The target is a bacterial ferredoxin, with the sequence: MTHVVTDNCIKCKYTDCVEVCPVDCFHEGPNFLAIDPAECIDCTLCVEVCPAHAIFEEDELPPDQGHFLAINADLASRWPVLDHILDAPPDADDWNGIANKLEYLDRGEAEHAAPADAKPHDITMKQS

The starting minibinder has the sequence: NLEYIFKVYYFRIIKSVKKMKKRGNPLAARLFYLLAEHFKKSKSDKIKLNYIKVFFRLKKRYFQ

Structure prediction before any mutation:
Amino acid sequence: MTHVVTDNCIKCKYTDCVEVCPVDCFHEGPNFLAIDPAECIDCTLCVEVCPAHAIFEEDELPPDQGHFLAINADLASRWPVLDHILDAPPDADDWNGIANKLEYLDRGEAEHAAPADAKPHDITMKQS
Amino acid sequence: NLEYIFKVYYFRIIKSVKKMKKRGNPLAARLFYLLAEHFKKSKSDKIKLNYIKVFFRLKKRYFQ
Repeated sequence: MTHVVTDNCIKCKYTDCVEVCPVDCFHEGPNFLAIDPAECIDCTLCVEVCPAHAIFEEDELPPDQGHFLAINADLASRWPVLDHILDAPPDADDWNGIANKLEYLDRGEAEHAAPADAKPHDITMKQS
Repeated sequence: NLEYIFKVYYFRIIKSVKKMKKRGNPLAARLFYLLAEHFKKSKSDKIKLNYIKVFFRLKKRYFQ
């Protein structure tokens, strides 16, 4: 049994869920987070903390979100682990609640190997 | 002694539920409540220690 990050996370990427995950099963993409289903221990903490309400238990996954189970497994196998909270994109609140964002999902590499697209979060963490 | 430490932290997590209810933050209270349930239920010392790390992160977030 696992949890699934679904459509509303796309372009929001609040990352609050990362902060509460005891096993660090979240993997970071450019505008989405994916849960590695093999690592998840079904603690449900991420469901409660997600500002976008984008995370569901597998058994509670809405029917129109079922394709995200495979998307999470695939992207988690390719993307680096994220183990700390980041600042959300400046326009995350504008995208929160917008339906059918799959066409905007960036399946590319996150800042795994190079911080070329460094966000203000990188600078803020350094100053903290 | 880990068993003693785990008993102490379970109590601390439960105390945080009550504090968040008193402050009128029911979402935080529910989050600490779920943490306490999973902490108590876990049979892995490693996972319990990780839940303690999560507990301190949540305290920092909500008790500022």

The target's site combines helical residues D16, E19, V20, L45, E48 and V49 with loop residues C21, P22, V23, I41, C43, T44 and I85, mixing hydrophobic patches with acidic groups. The binder meets it with helices 2 and 3. Every structure and outcome here comes from computation, not experiment. Each variant alters the baseline, the best binder so far.

## Binder positions 31 and 54

Is L31R+V54F predicted to strengthen or weaken binding? To weaken it greatly. In the baseline, L31 on helix 2 rests against the target's E48 and V49, and V54 on helix 3 against its V20 and P22. The variant has no reliable pose. A charge beside V49 or a bulky ring beside P22 could each be responsible.

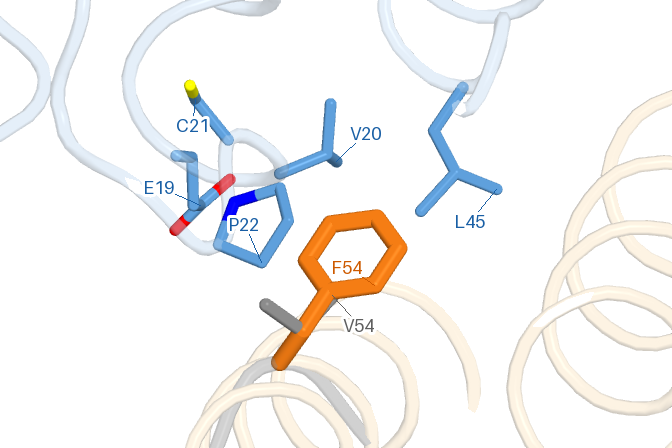
V54F overlaid on the baseline pose near target V20 and P22, with the old side chain gray, the new one orange and target residues blue. Only one of the repeated predictions is pictured each time, with dashes for its possible hydrogen bonds; the discussion ignores those that don't recur across predictions.

## Binder positions 47 and 54

Does I47R+V54I help or hurt? It hurts badly in the prediction, leaving the placement uncertain. I47, on helix 3, only grazes the target's V23 and I41. Arginine may suit those hydrophobic neighbors poorly, or isoleucine's extra carbon may crowd V20 and P22.

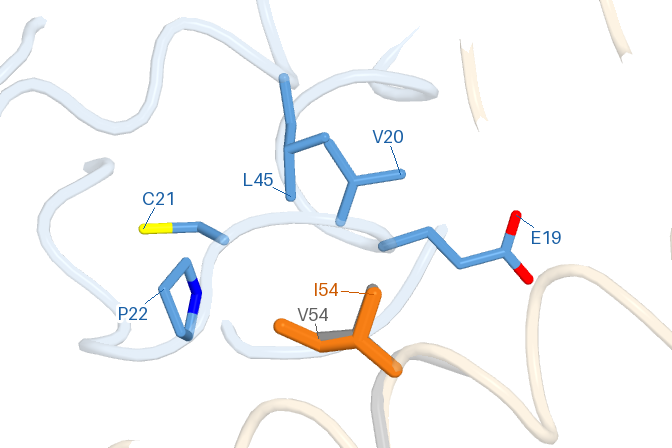
V54I overlaid on the baseline pose near target V20 and P22.

## Binder position 51

Is Y51F bad news for binding? Yes, the predicted loss is large. Y51, on helix 3, lies against the target's P22 and C43. Phenylalanine removes only the hydroxyl, yet no dependable pose remains. That group seems to matter, though it makes no modelled hydrogen bond to the target that would explain why.

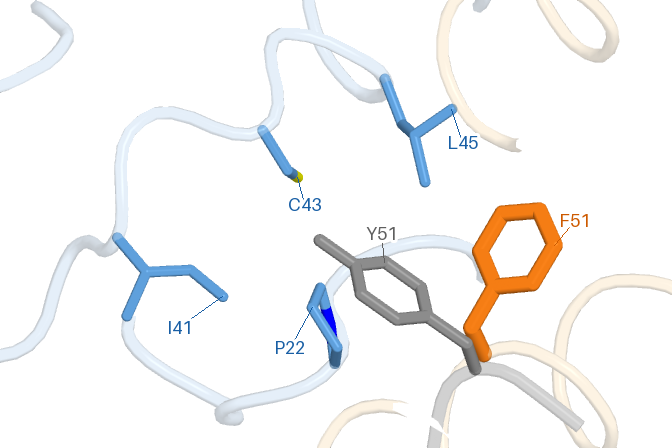
Y51F overlaid on the baseline pose near target P22 and C43.

## Binder position 51 again

How would the binder fare with Y51I? Likely worse than the baseline, though by less than with Y51F. Isoleucine lacks both ring and hydroxyl, and the model cannot place it securely. Hydrophobicity alone is apparently not enough beside the target's P22 and C43.

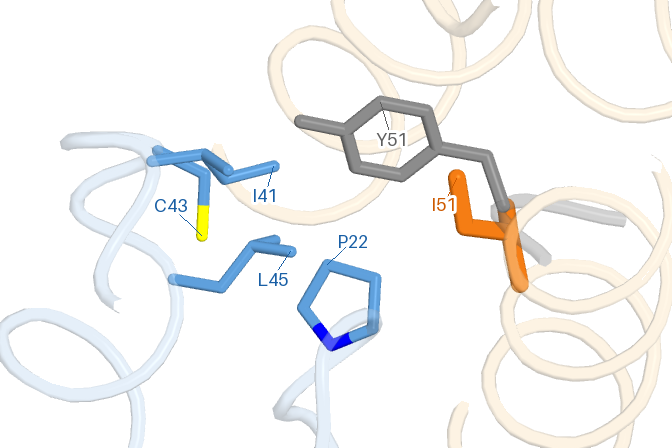
Y51I beside target P22, I41, C43 and L45.

## Binder positions 34, 54 and 62

Does L34Q+V54I+Y62Q bind more tightly or more loosely than the baseline? More loosely, by prediction, with no clear pose. L34, on helix 2, leans on the target's E48, while Y62, on helix 3, just brushes its V49. The glutamines may give up useful nonpolar surface. V54I has now appeared in two losses, but never alone.

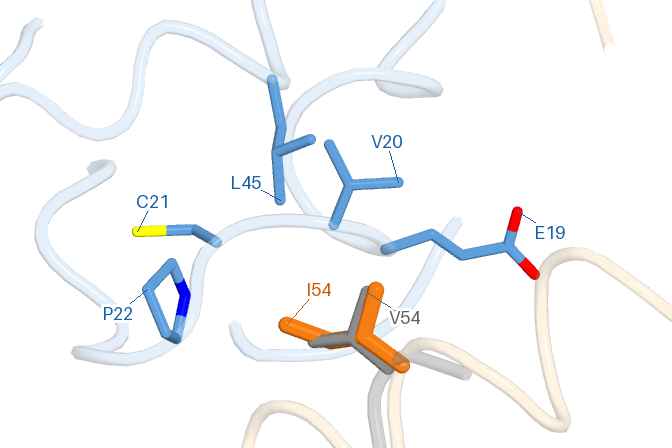
V54I beside target V20, C21 and P22.

## Binder position 38

Is H38K expected to strengthen or weaken binding? To weaken it. H38, on helix 2, sits against the target's C43 and hydrogen-bonds to its backbone. With lysine, the pose becomes uncertain. A long, flexible side chain may hold that close contact poorly, even on an acidic target.

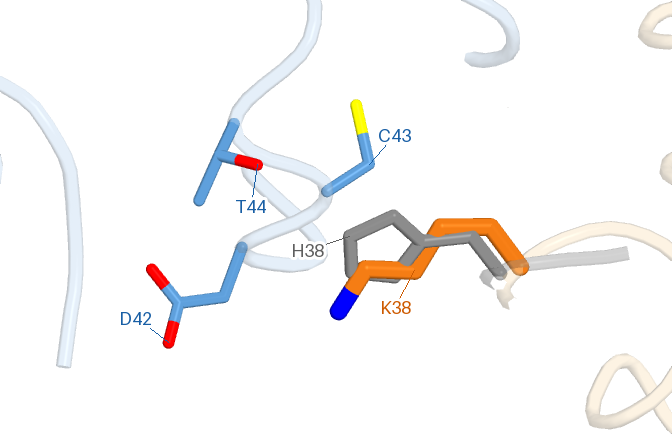
H38K beside target D42, C43 and T44.

## Binder positions 38, 41 and 57

Does H38N+K41R+R57K help or hurt? It helps in the model, and becomes the baseline. N38 keeps both the packing and the backbone hydrogen bond with the target's C43, a role that suits a compact amide. Position 41, on helix 2, has no lasting target contact before or after.

On helix 3, K57 still lies against the target's E19 but lacks arginine's hydrogen bond to its backbone, and V54 loses contact with the target's P22. These contacts do not explain the gain, and no single change can take the credit.

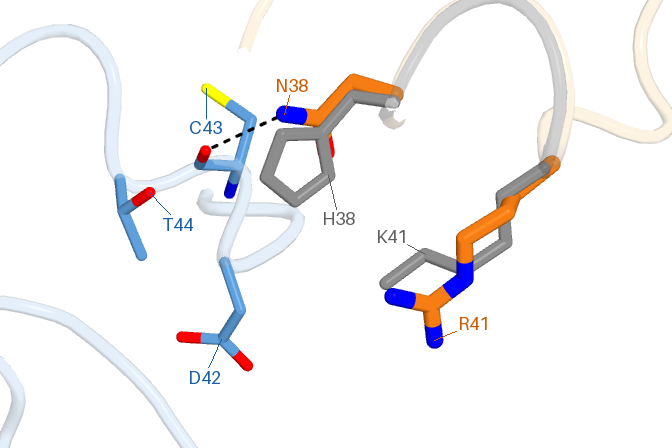
H38N+K41R, with target D42, C43 and T44.

## Binder positions 54 and 57

Is V54A+K57R bad news for the binder? Yes, computed binding falls sharply and the pose is unresolved. Arginine at 57 was compatible with the target's E19 in the starting design, so suspicion falls on alanine, which may be too short to reach the target's V20 as V54 does.

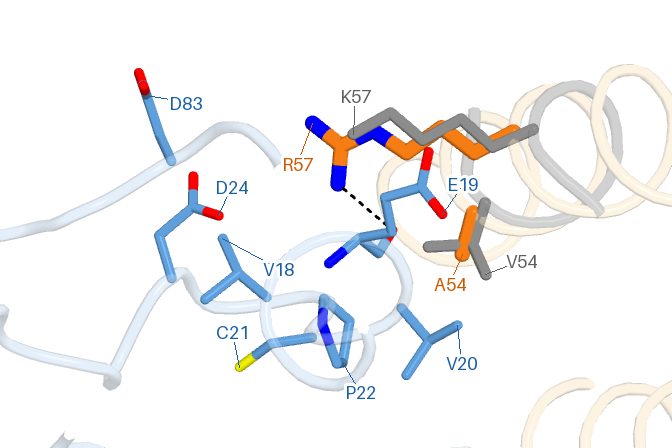
V54A+K57R near target E19, V20 and P22.

## Binder positions 30 and 58

Were the binder to carry R30F+L58F, how would it fare? Likely far worse, with no trustworthy placement. R30, on helix 2, packs against the target's E48 and forms a salt bridge that phenylalanine cannot make. L58, on helix 3, now only skims the target's V20. The lost charge pair is a plausible cause, but so is added bulk at 58.

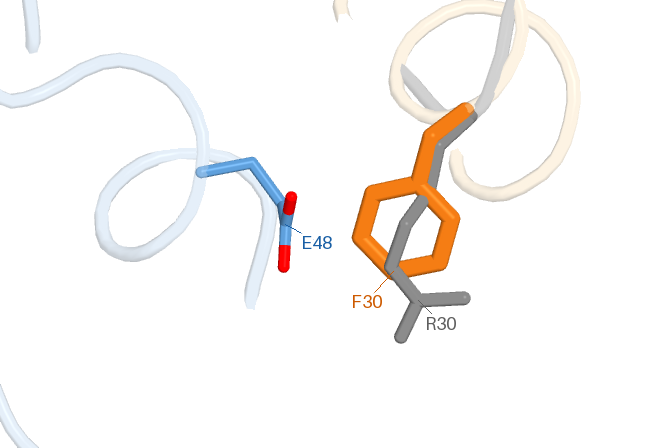
R30F overlaid on the baseline pose beside target E48.

## Binder positions 31 and 50

Does L31M+N50L bind more tightly or more loosely? More tightly, the model predicts, and both changes carry forward. L31 touches only the target's E48 in the baseline, whereas the longer, flexible M31 also reaches L45 and V49. On helix 3, L50 gives up asparagine's hydrogen bond to the backbone of target P22 but still packs against that residue.

Nearby, V54 regains P22, and Y51 trades contact with the target's L45 for C43. Better hydrophobic packing probably drives the gain, though the two changes cannot be separated.

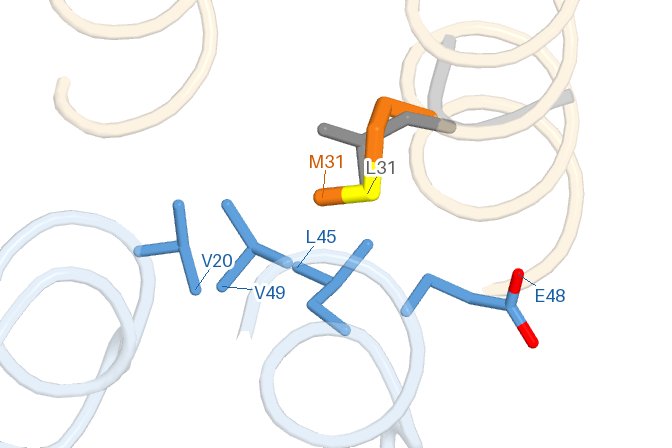
L31M near target L45, E48 and V49, with the old binder overlaid on the new pose.

## Binder position 31

Is M31A predicted to strengthen or weaken binding? To weaken it severely, leaving no settled pose. Alanine's methyl group probably cannot span the target's L45, E48 and V49 as methionine does. Because this change comes alone, it shows that the prediction depends on this side chain.

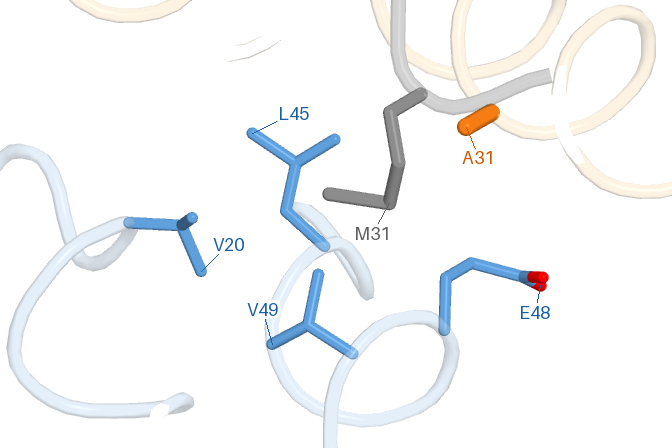
M31A beside target V20, L45, E48 and V49.

## Binder positions 31, 49 and 50

Does M31L+L49F+L50F help or hurt? It hurts predicted binding greatly, and the placement is unclear. Leucine at 31 served in earlier baselines, though it may reach less of the target. L49, on helix 3, has no stable target contact, while L50 meets the target's P22. The new rings could disturb the binder's fold or crowd that proline.

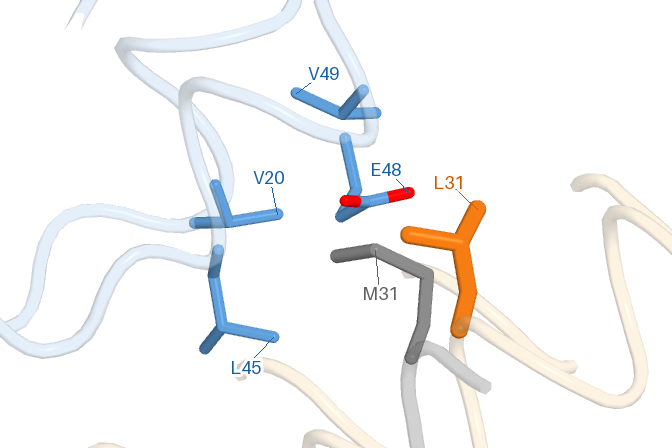
M31L beside target V20, L45, E48 and V49.

## Binder positions 23, 31 and 62

Is R23L+M31A+Y62F bad news? Yes, a steep loss is predicted, without a reliable pose. R23, on helix 1, makes no consistent target contact, and Y62 is at the fringe of the target's V49. M31A causes a large loss by itself, so little can be learned about its companions.

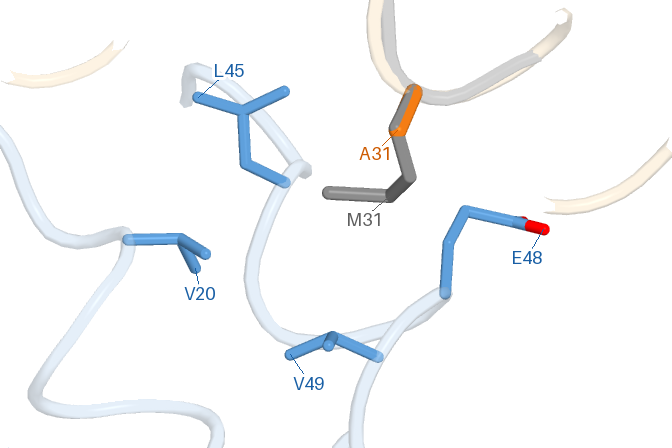
M31A overlaid on the baseline pose near target L45, E48 and V49.

## Binder position 33

How would the binder fare with Y33K? Likely better, and it becomes the baseline. Neither tyrosine nor lysine at this helix 2 position touches the target steadily, but neighboring contacts shift. M31 gains the target's V20, and L34 gains T44 and L45. R30 stops packing against the target's E48 while keeping the salt bridge.

The effect seems indirect: the helix may settle differently, or the added positive charge may complement the acidic target from a distance.

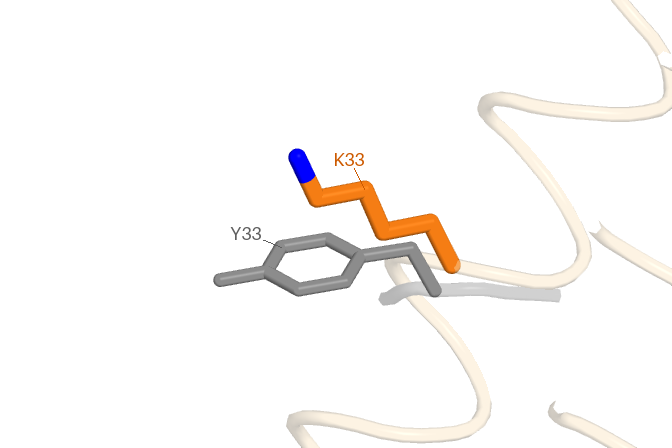
Y33K, with no target residue close enough to be drawn.

## Binder positions 34 and 47

Does L34F+I47P bind more tightly or more loosely? Much more loosely in the model, with no firm placement. L34 now fits against the target's T44 and L45, where a ring may be too large. Proline at 47, near the target's V23 and I41, could also distort helix 3 because it lacks a backbone hydrogen-bond donor.

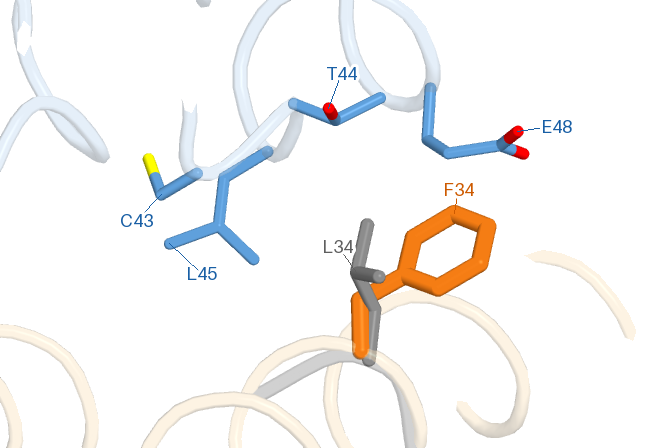
L34F overlaid on the baseline pose near target T44 and L45.

## Binder position 34

Is L34F alone expected to strengthen or weaken binding? To weaken it greatly, again leaving the pose in doubt. The proline is therefore not needed for a large loss. The space beside the target's T44 and L45 seems to suit leucine's branched shape better than a rigid ring.

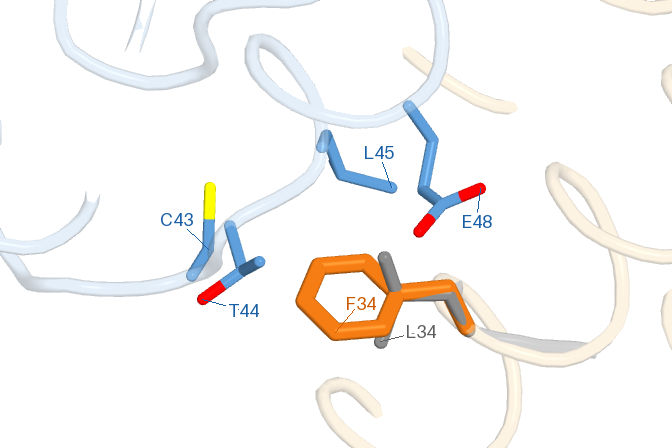
L34F alone, overlaid on the baseline pose near target C43, T44, L45 and E48.

## Binder position 38 again

Does N38D help or hurt? It hurts heavily in the prediction, and no convincing pose emerges. Aspartate matches asparagine in size but replaces a hydrogen-bond donor with a negative charge. That probably breaks the bond to the backbone of target C43, and the acidic surroundings may repel it too.

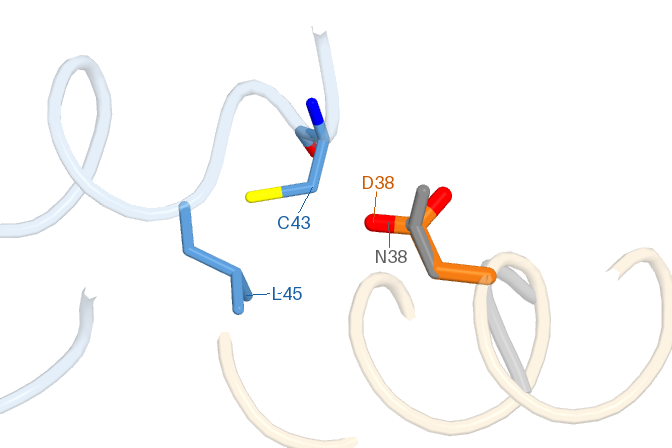
N38D overlaid on the baseline pose near target C43 and L45.

## What the target wants

The best design overall carries L31M+Y33K+H38N+K41R+N50L+R57K. It is predicted to bind far better than the starting design, and its interface is modelled with confidence.

Its sequence is: NLEYIFKVYYFRIIKSVKKMKKRGNPLAARMFKLLAENFKRSKSDKIKLLYIKVFFKLKKRYFQ

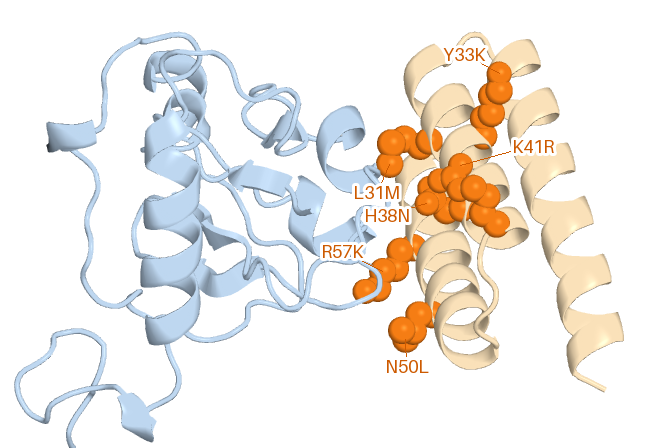
The whole final complex, with the target pale blue, the binder pale orange and side chains that differ from the start as orange spheres.

The predictions favor closely fitted hydrophobic side chains. On binder helix 2, M31 spans the target's V20, L45, E48 and V49, L34 meets T44 and L45, and L35 also meets L45. On helix 3, L50, Y51 and V54 gather around the target's P22, with Y51 extending to C43 and V54 to V20. Position 51 does best as tyrosine, and every variant replacing V54 fares worse, although always with other changes present.

Among polar residues, the predictions favor a compact, neutral hydrogen-bond donor at binder position 38 for the backbone of target C43. Positive side chains meet the acidic groups: R30 pairs with the target's E48, R61 pairs with D16 and E19, and K57 rests against E19. Away from direct contact, lysine is preferred to tyrosine at 33.

The clearest things to avoid, each predicted to weaken binding on its own, are alanine at binder position 31, phenylalanine at 34, lysine or aspartate at 38, and phenylalanine or isoleucine at 51.